Mutations in a minibinder against a flavin reductase family protein

The starting design was a helical minibinder of 86 residues, modelled with its second and third helices against a flavin reductase family protein from a Gemmatimonadota bacterium. Nothing was measured at the bench: structures and effects alike were computed predictions.

Target sequence: MDPYLFRNLCGRFATGITVITTFRDDESPVGMTANSFASVSLDPPLVSVAVDHAASAHAALVAAPRWTVNILEANQEALSRRFAATGSDRFDGVGWRRGPEDALLLDGVLAHLVCTRHDTVEAGDHTILIGRVVAGDAAEHGRPLLYYRGGYADPDGL

Starting design: SIKLRLVDMAKEMVEEFMDAVENDDILTEKQKEKLLELGRLIMELLRETEEAVKEGKLTDAEFYHDLEIYLDWIYDGVRRYERARQ

The predicted pose of the binder on its target:
Amino acid sequence: MDPYLFRNLCGRFATGITVITTFRDDESPVGMTANSFASVSLDPPLVSVAVDHAASAHAALVAAPRWTVNILEANQEALSRRFAATGSDRFDGVGWRRGPEDALLLDGVLAHLVCTRHDTVEAGDHTILIGRVVAGDAAEHGRPLLYYRGGYADPDGL
Amino acid sequence: SIKLRLVDMAKEMVEEFMDAVENDDILTEKQKEKLLELGRLIMELLRETEEAVKEGKLTDAEFYHDLEIYLDWIYDGVRRYERARQ
């Protein structure tokens, strides 16, 4: 199948946007934008994220014993774009804090899930990270940042 | 170098987009500000990519990945602008 057609077809499935964060062994922060987040299991509580082998964060995320899913809020489009670009200083000017389980939590997100590594699955040009959720929180109010047909979408303008 | 010339071309595309939005007489100020925020962010990221290229910090694959993303975002911005004018 033509890759352009494949992306076009998959883009018909609207998603939220996440930034996946962790720390390297030297405690430097790591993050990358992903729209492949999915819930997997209730018992145990499992989630998944597919990470491109070519992503600069790939080695760090696969090696990390813990990583955080930061579900972005509607006003965080700029944050999403920053964490999608490899050549940027991703954390320059970005508000974040350490949370439960020494997790890297981005400020202002709609929700976060703190995950421990449960499994990894090789799938073509991606590695699927499967995480066990051990902590999380959500904002009381807020709207999701949406992604649809290769672009960021306004929930009211869909 | 070729990479730096491509960055300059992308910057020029962003500047043209932002000029069109800024000079538009149909959009509301709120609509313009949202589109201009996008242009400013892409420009900031282009400058960071330019610096990384000059410092030799990007592989070819990483550079072209980022360039493709920036061009897609510029195109999406133009489409949003055209839709807002309808």

On binder helix 2, Leu38 and Leu41 lay against target Arg81, Leu45 rested on target Arg82, and Glu44 and Glu48 formed salt bridges with that same Arg82. On helix 3, Glu62, Asp66 and Tyr70 lined the target loop from Ala85 to Gly87. Further along, binder Trp73 sat against target Arg81 and Ala84, and binder Arg80 paired with target Glu77. All mutations below were in the binder.

Trial 1. Introducing p.Tyr70Leu was predicted to lower binding to the target. The tyrosine on helix 3 had rested on target Ala85, which the leucine only grazed. Elsewhere, binder Glu48 lost its contacts with target Ser88 and Asp89, and binder Leu58 left target Gly87, although binder His65 gained target Ala54. The cost may have come from this wider loosening along the loop. The starting design remained the running best.

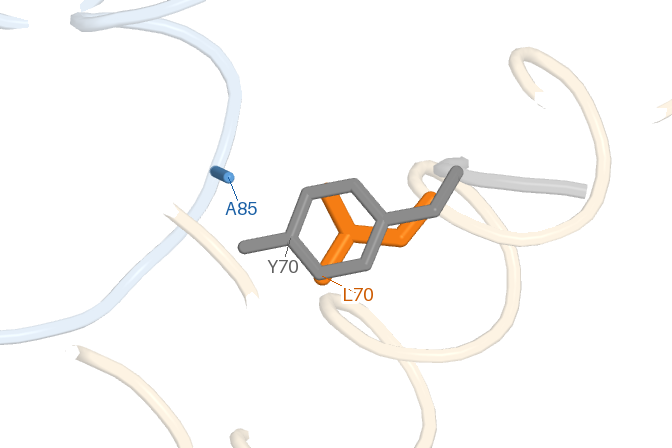
Close-up of p.Tyr70Leu, with the old side chain in gray, the new one in orange and target Ala85 in blue. Dashes in these pictures mark polar contacts in a single prediction; the text goes by what most predictions agree on, which may be fewer bonds.

Trial 2. The prediction was that p.His65Thr weakened binding. The histidine, also on helix 3, had only brushed target Ala84 and Thr86, and threonine made no lasting contact. So small a loss explained little, though a short, beta-branched residue may have offered less reach and suited the helix less well. Histidine stayed.

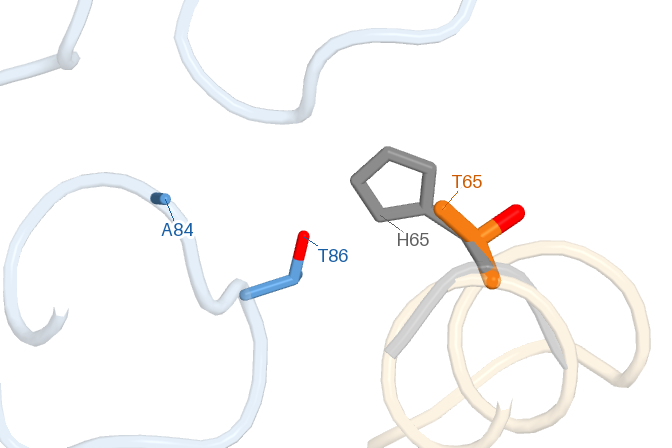
The p.His65Thr site with target Ala84 and Thr86.

Trial 3. Where p.Trp73Phe was made, the binder's predicted affinity climbed sharply. Phenylalanine kept the tryptophan's partners, target Arg81 and Ala84, and the contact changes came elsewhere. Binder Glu62 moved from target Thr86 to Ser56, and binder His65 settled against target Asp52 and Ala54. Binder Glu48 gave up its hydrogen bond to the target Asp89 backbone, and binder Leu58 left target Gly87. The smaller ring plausibly let helix 3 seat better against the target stretch from Asp52 to Ser56. This variant became the running best.

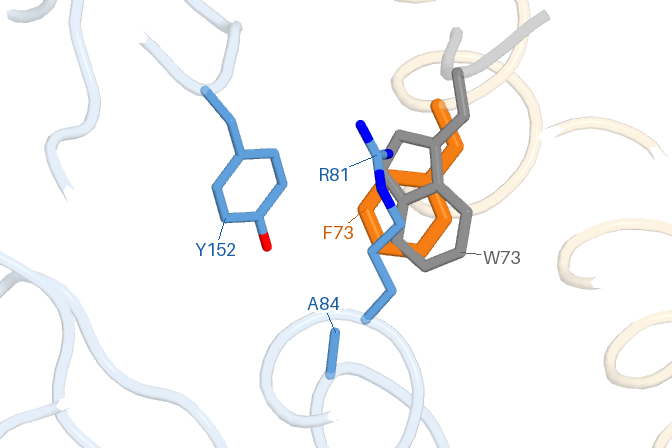
The p.Trp73Phe site with target Arg81, Ala84 and Tyr152.

Trial 4. Next to the running best, the p.His65Tyr variant was predicted to bind about equally well. Tyrosine lay against target Asp52, Ala54 and Ala55, just as histidine did in this background. Either flat ring seemed able to cover that patch of small side chains. The mutation was not carried forward.

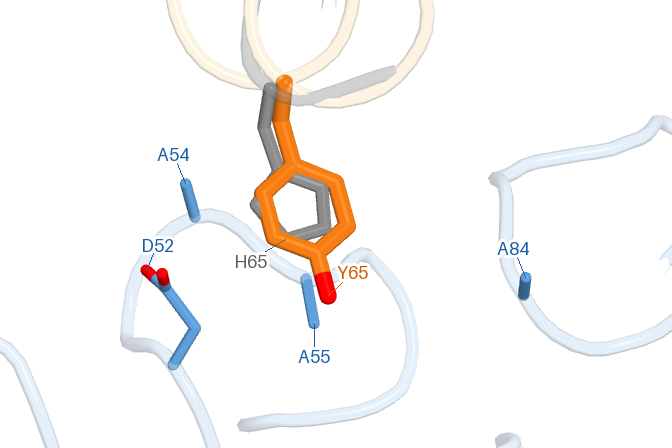
The p.His65Tyr site with target Asp52, Ala54, Ala55 and Ala84.

Trial 5. Effect on affinity, p.Tyr70Phe: little or none expected. Removing the hydroxyl cost a hydrogen bond to target Arg90, while the ring stayed on target Ala85. That bond apparently added little, perhaps because water could satisfy both partners about as well. Tyrosine was retained.

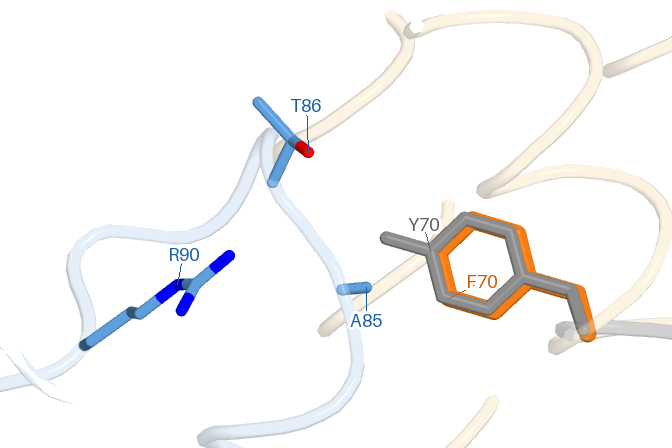
The p.Tyr70Phe site with target Ala85, Thr86 and Arg90.

Trial 6. Introducing p.Glu62Thr raised predicted binding to the target. Near the start of helix 3, threonine kept the glutamate's contact with target Ser56 and added a hydrogen bond to the backbone of target Ala54. Binder Ile69 lost its contact with target Ala85. A short side chain gives up little freedom when it forms a hydrogen bond, which may be why the exchange paid. The mutation joined p.Trp73Phe in the running best.

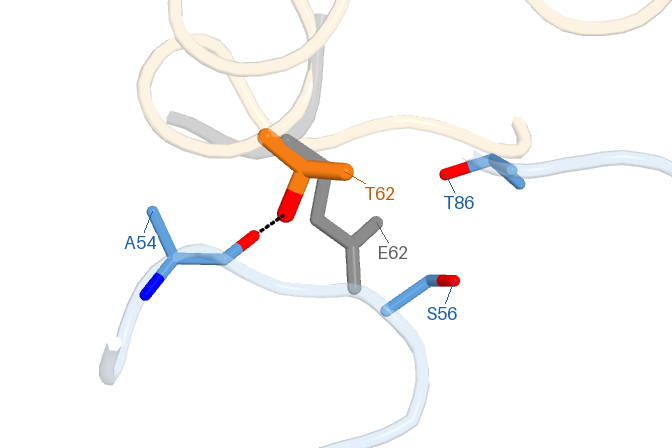
The p.Glu62Thr site with target Ala54, Ser56 and Thr86.

Trial 7. The computed result was that p.Leu45Val weakened binding. In the running best, this helix 2 leucine only skimmed target Arg81, Arg82 and Arg90, whereas valine sat more firmly against Arg90. The contacts therefore did not explain the loss. Valine's lower preference for helices, or poorer packing within the binder, might have contributed. Leucine stayed.

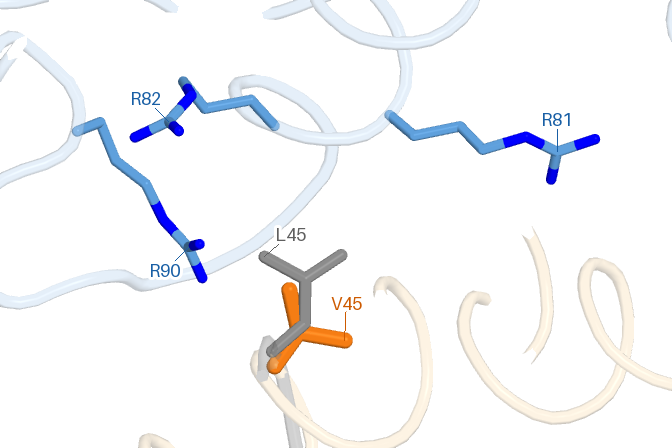
The p.Leu45Val site with target Arg81, Arg82 and Arg90.

Trial 8. Where p.Glu68Gln was made, modelled affinity was essentially preserved. The glutamate on helix 3 had formed a salt bridge with target Arg7, and the neutral amide hardly reached that residue. The charge pair appeared dispensable, possibly because binder Asp72 also paired with Arg7 in the running best. The mutation was not adopted.

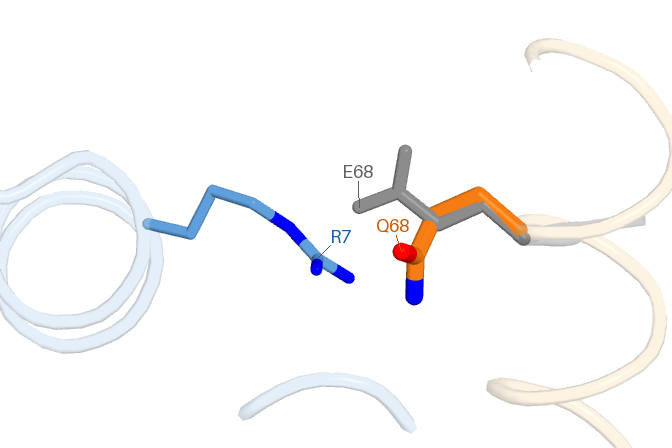
The p.Glu68Gln site with target Arg7.

Trial 9. Next to the running best, the p.Thr62Ala variant was predicted to bind worse. Alanine lost both the hydrogen bond to the target Ala54 backbone and the contact with target Ser56, leaving only faint contact with target Ala54 and Thr86. Binder Leu58 also came away from Thr86. This suggested that threonine's advantage lay in its own interactions, beyond simply removing the glutamate's bulk or charge. Threonine was kept.

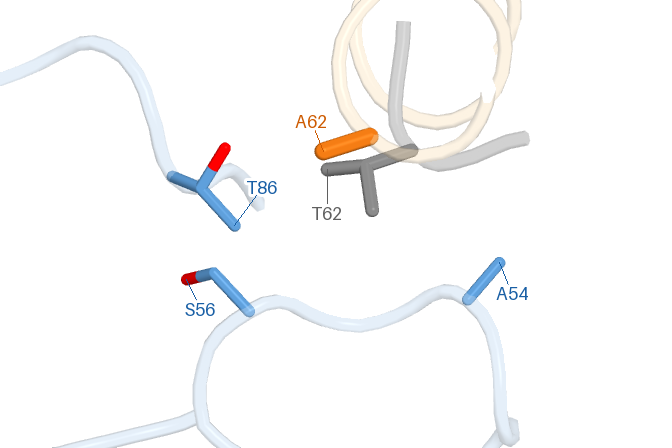
The p.Thr62Ala site with target Ala54, Ser56 and Thr86.

Trial 10. Effect on affinity, p.His65Tyr, now with binder Thr62 in place: essentially none expected. Both rings again covered target Asp52, Ala54 and Ala55. Having threonine one helical turn away did not seem to alter this tolerance, and the running best kept its histidine.

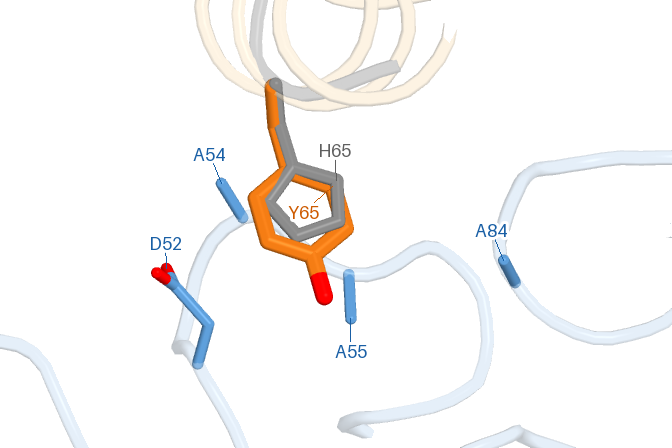
The p.His65Tyr site beside target Asp52, Ala54, Ala55 and Ala84.

Trial 11. Introducing p.Glu15Asp left predicted binding about intact. The position lay on helix 1, and neither acid made a consistent contact with the target. Shortening a side chain away from the interface, with its charge conserved, presumably changed little that the target encountered. Glutamate stayed.

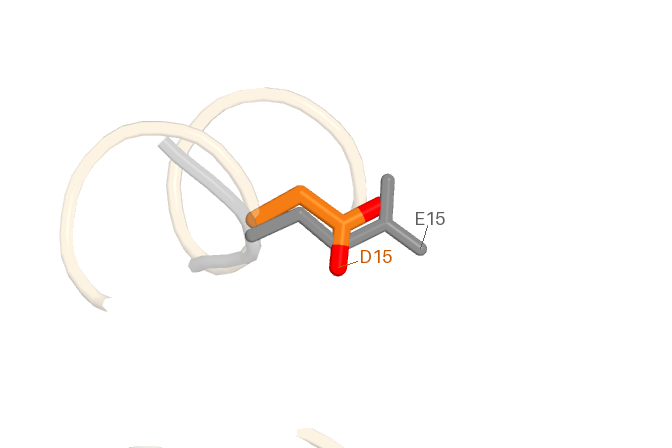
The p.Glu15Asp site, with no target residue near enough to be drawn.

Trial 12. The prediction was that p.Tyr70Ile left binding roughly unchanged. Isoleucine lost the tyrosine's contact with target Ala85 and found no other stable partner, so a ring here seemed unnecessary in this background. Leucine had fared worse in trial 1, but that was in the starting design, and the local contacts did not account for the difference. The mutation was not carried forward.

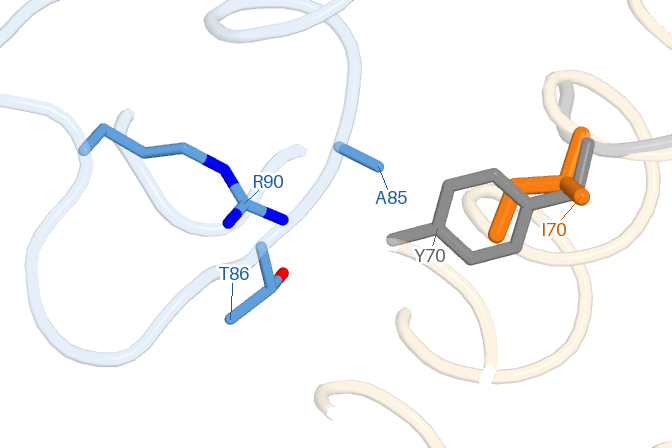
The p.Tyr70Ile site with target Ala85, Thr86 and Arg90.

Trial 13. Where p.Glu68Asp was made, computed affinity held about level. Aspartate kept the negative charge but, being one methylene shorter, lost the salt bridge to target Arg7 and had no regular contact with the target. Together with the glutamine result, this suggested that the bridge contributed little. The running best was unchanged.

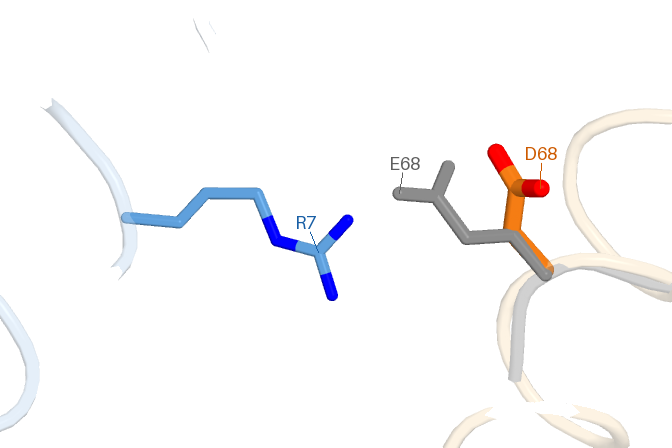
The p.Glu68Asp site with target Arg7.

Trial 14. Next to the running best, which now carried Thr62, the p.Tyr70Phe variant was predicted to bind about as well. Tyrosine and phenylalanine both rested on target Ala85. As in trial 5, the hydroxyl appeared to offer no clear advantage. Tyrosine remained in place.

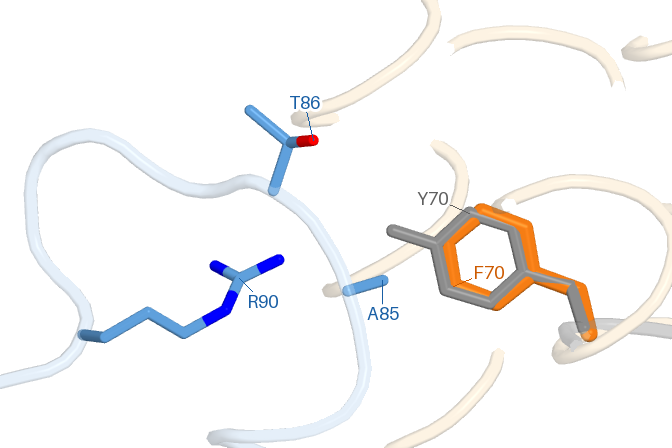
The p.Tyr70Phe site beside target Ala85, Thr86 and Arg90.

Trial 15. Predicted effect on affinity, p.Phe73Arg: strongly detrimental. Phenylalanine had fitted against target Arg81 and Ala84. With arginine, the binder could not be placed reliably on the target, so no new contacts could be read. A likely reason was that a flexible, positive side chain had replaced a nonpolar ring right beside the target's own positive Arg81. Phenylalanine was kept.

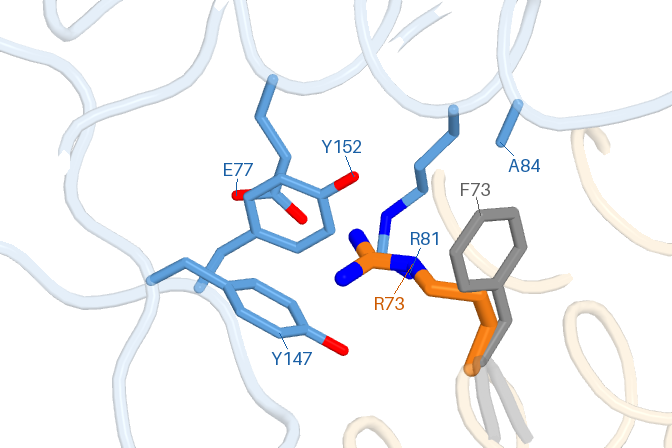
The p.Phe73Arg variant laid onto the earlier design's pose, with target Glu77, Arg81, Ala84, Tyr147 and Tyr152.

Trial 16. Introducing p.Glu48Asn was expected to leave binding largely intact. In the running best, this helix 2 glutamate formed a salt bridge with target Arg90, while the shorter, neutral asparagine only brushed target Thr86. Surface charge pairs often gain little over their interactions with water, which may have applied here. The mutation was not adopted.

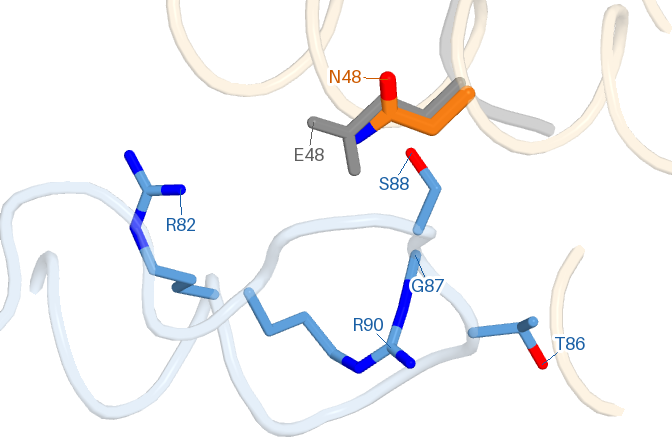
The p.Glu48Asn site with target Arg82, Thr86, Gly87, Ser88 and Arg90.

Trial 17. The computed result was that p.Arg79Lys left binding about the same. Near the end of helix 3, arginine had made only glancing contact with target Arg149, and lysine had no persistent partner. The exchange conserved charge at what seemed a peripheral position. Arginine stayed.

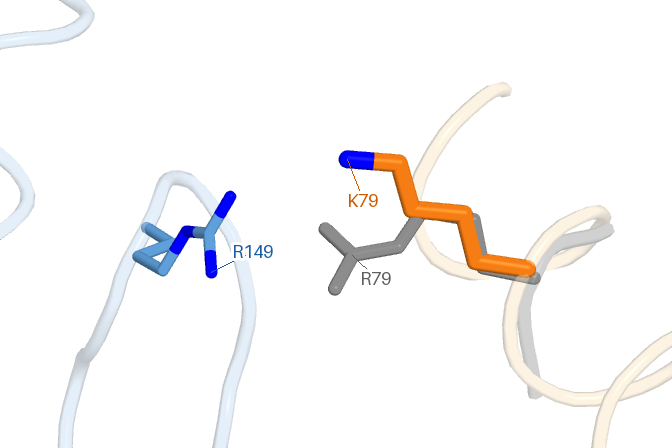
The p.Arg79Lys site with target Arg149.

The best design overall was the one from trial 6, p.Glu62Thr + p.Trp73Phe. It was predicted to bind far better than the starting design, and its interface was modelled with confidence.

Final design: SIKLRLVDMAKEMVEEFMDAVENDDILTEKQKEKLLELGRLIMELLRETEEAVKEGKLTDATFYHDLEIYLDFIYDGVRRYERARQ

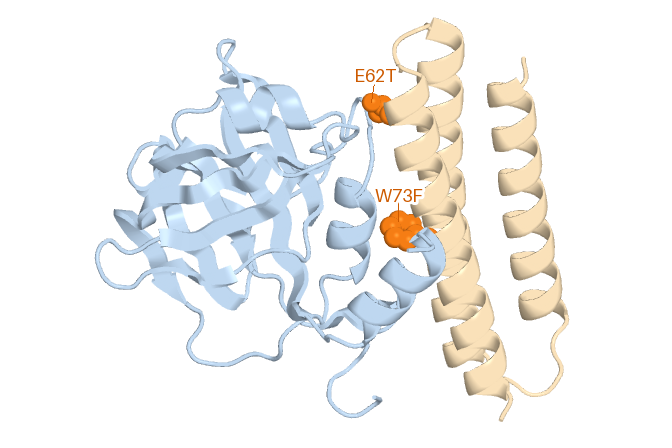
The whole final complex, with the target in pale blue, the binder in pale orange and the side chains from p.Glu62Thr + p.Trp73Phe as orange spheres.

For this target, the predictions favored an interface carried mainly by binder helix 3. Position 73 did best with a compact aromatic ring against target Arg81 and Ala84, phenylalanine being far ahead of tryptophan. Position 62 favored threonine, a short hydrogen-bonding residue that reached the target Ala54 backbone and lay against Ser56. Position 65 accepted either histidine or tyrosine over target Asp52, Ala54 and Ala55.

Around these, binder Leu38 and Leu41 covered target Arg81, and binder Asp66 hydrogen-bonded to target Thr86. Binder Glu44, Asp72, Asp76 and Arg80 paired with target Arg82, Arg7, Arg81 and Glu77, respectively. None of these binder residues was mutated, so their individual worth remained untested. The salt bridges from binder positions 48 and 68 could each be lost with little predicted effect, and position 70 took tyrosine, phenylalanine or isoleucine in the final background.

The predictions argued most strongly against arginine at binder position 73, followed by a return to its bulky tryptophan. They also disfavored alanine or glutamate at 62, valine at 45 and, in the starting background, threonine at 65 and leucine at 70.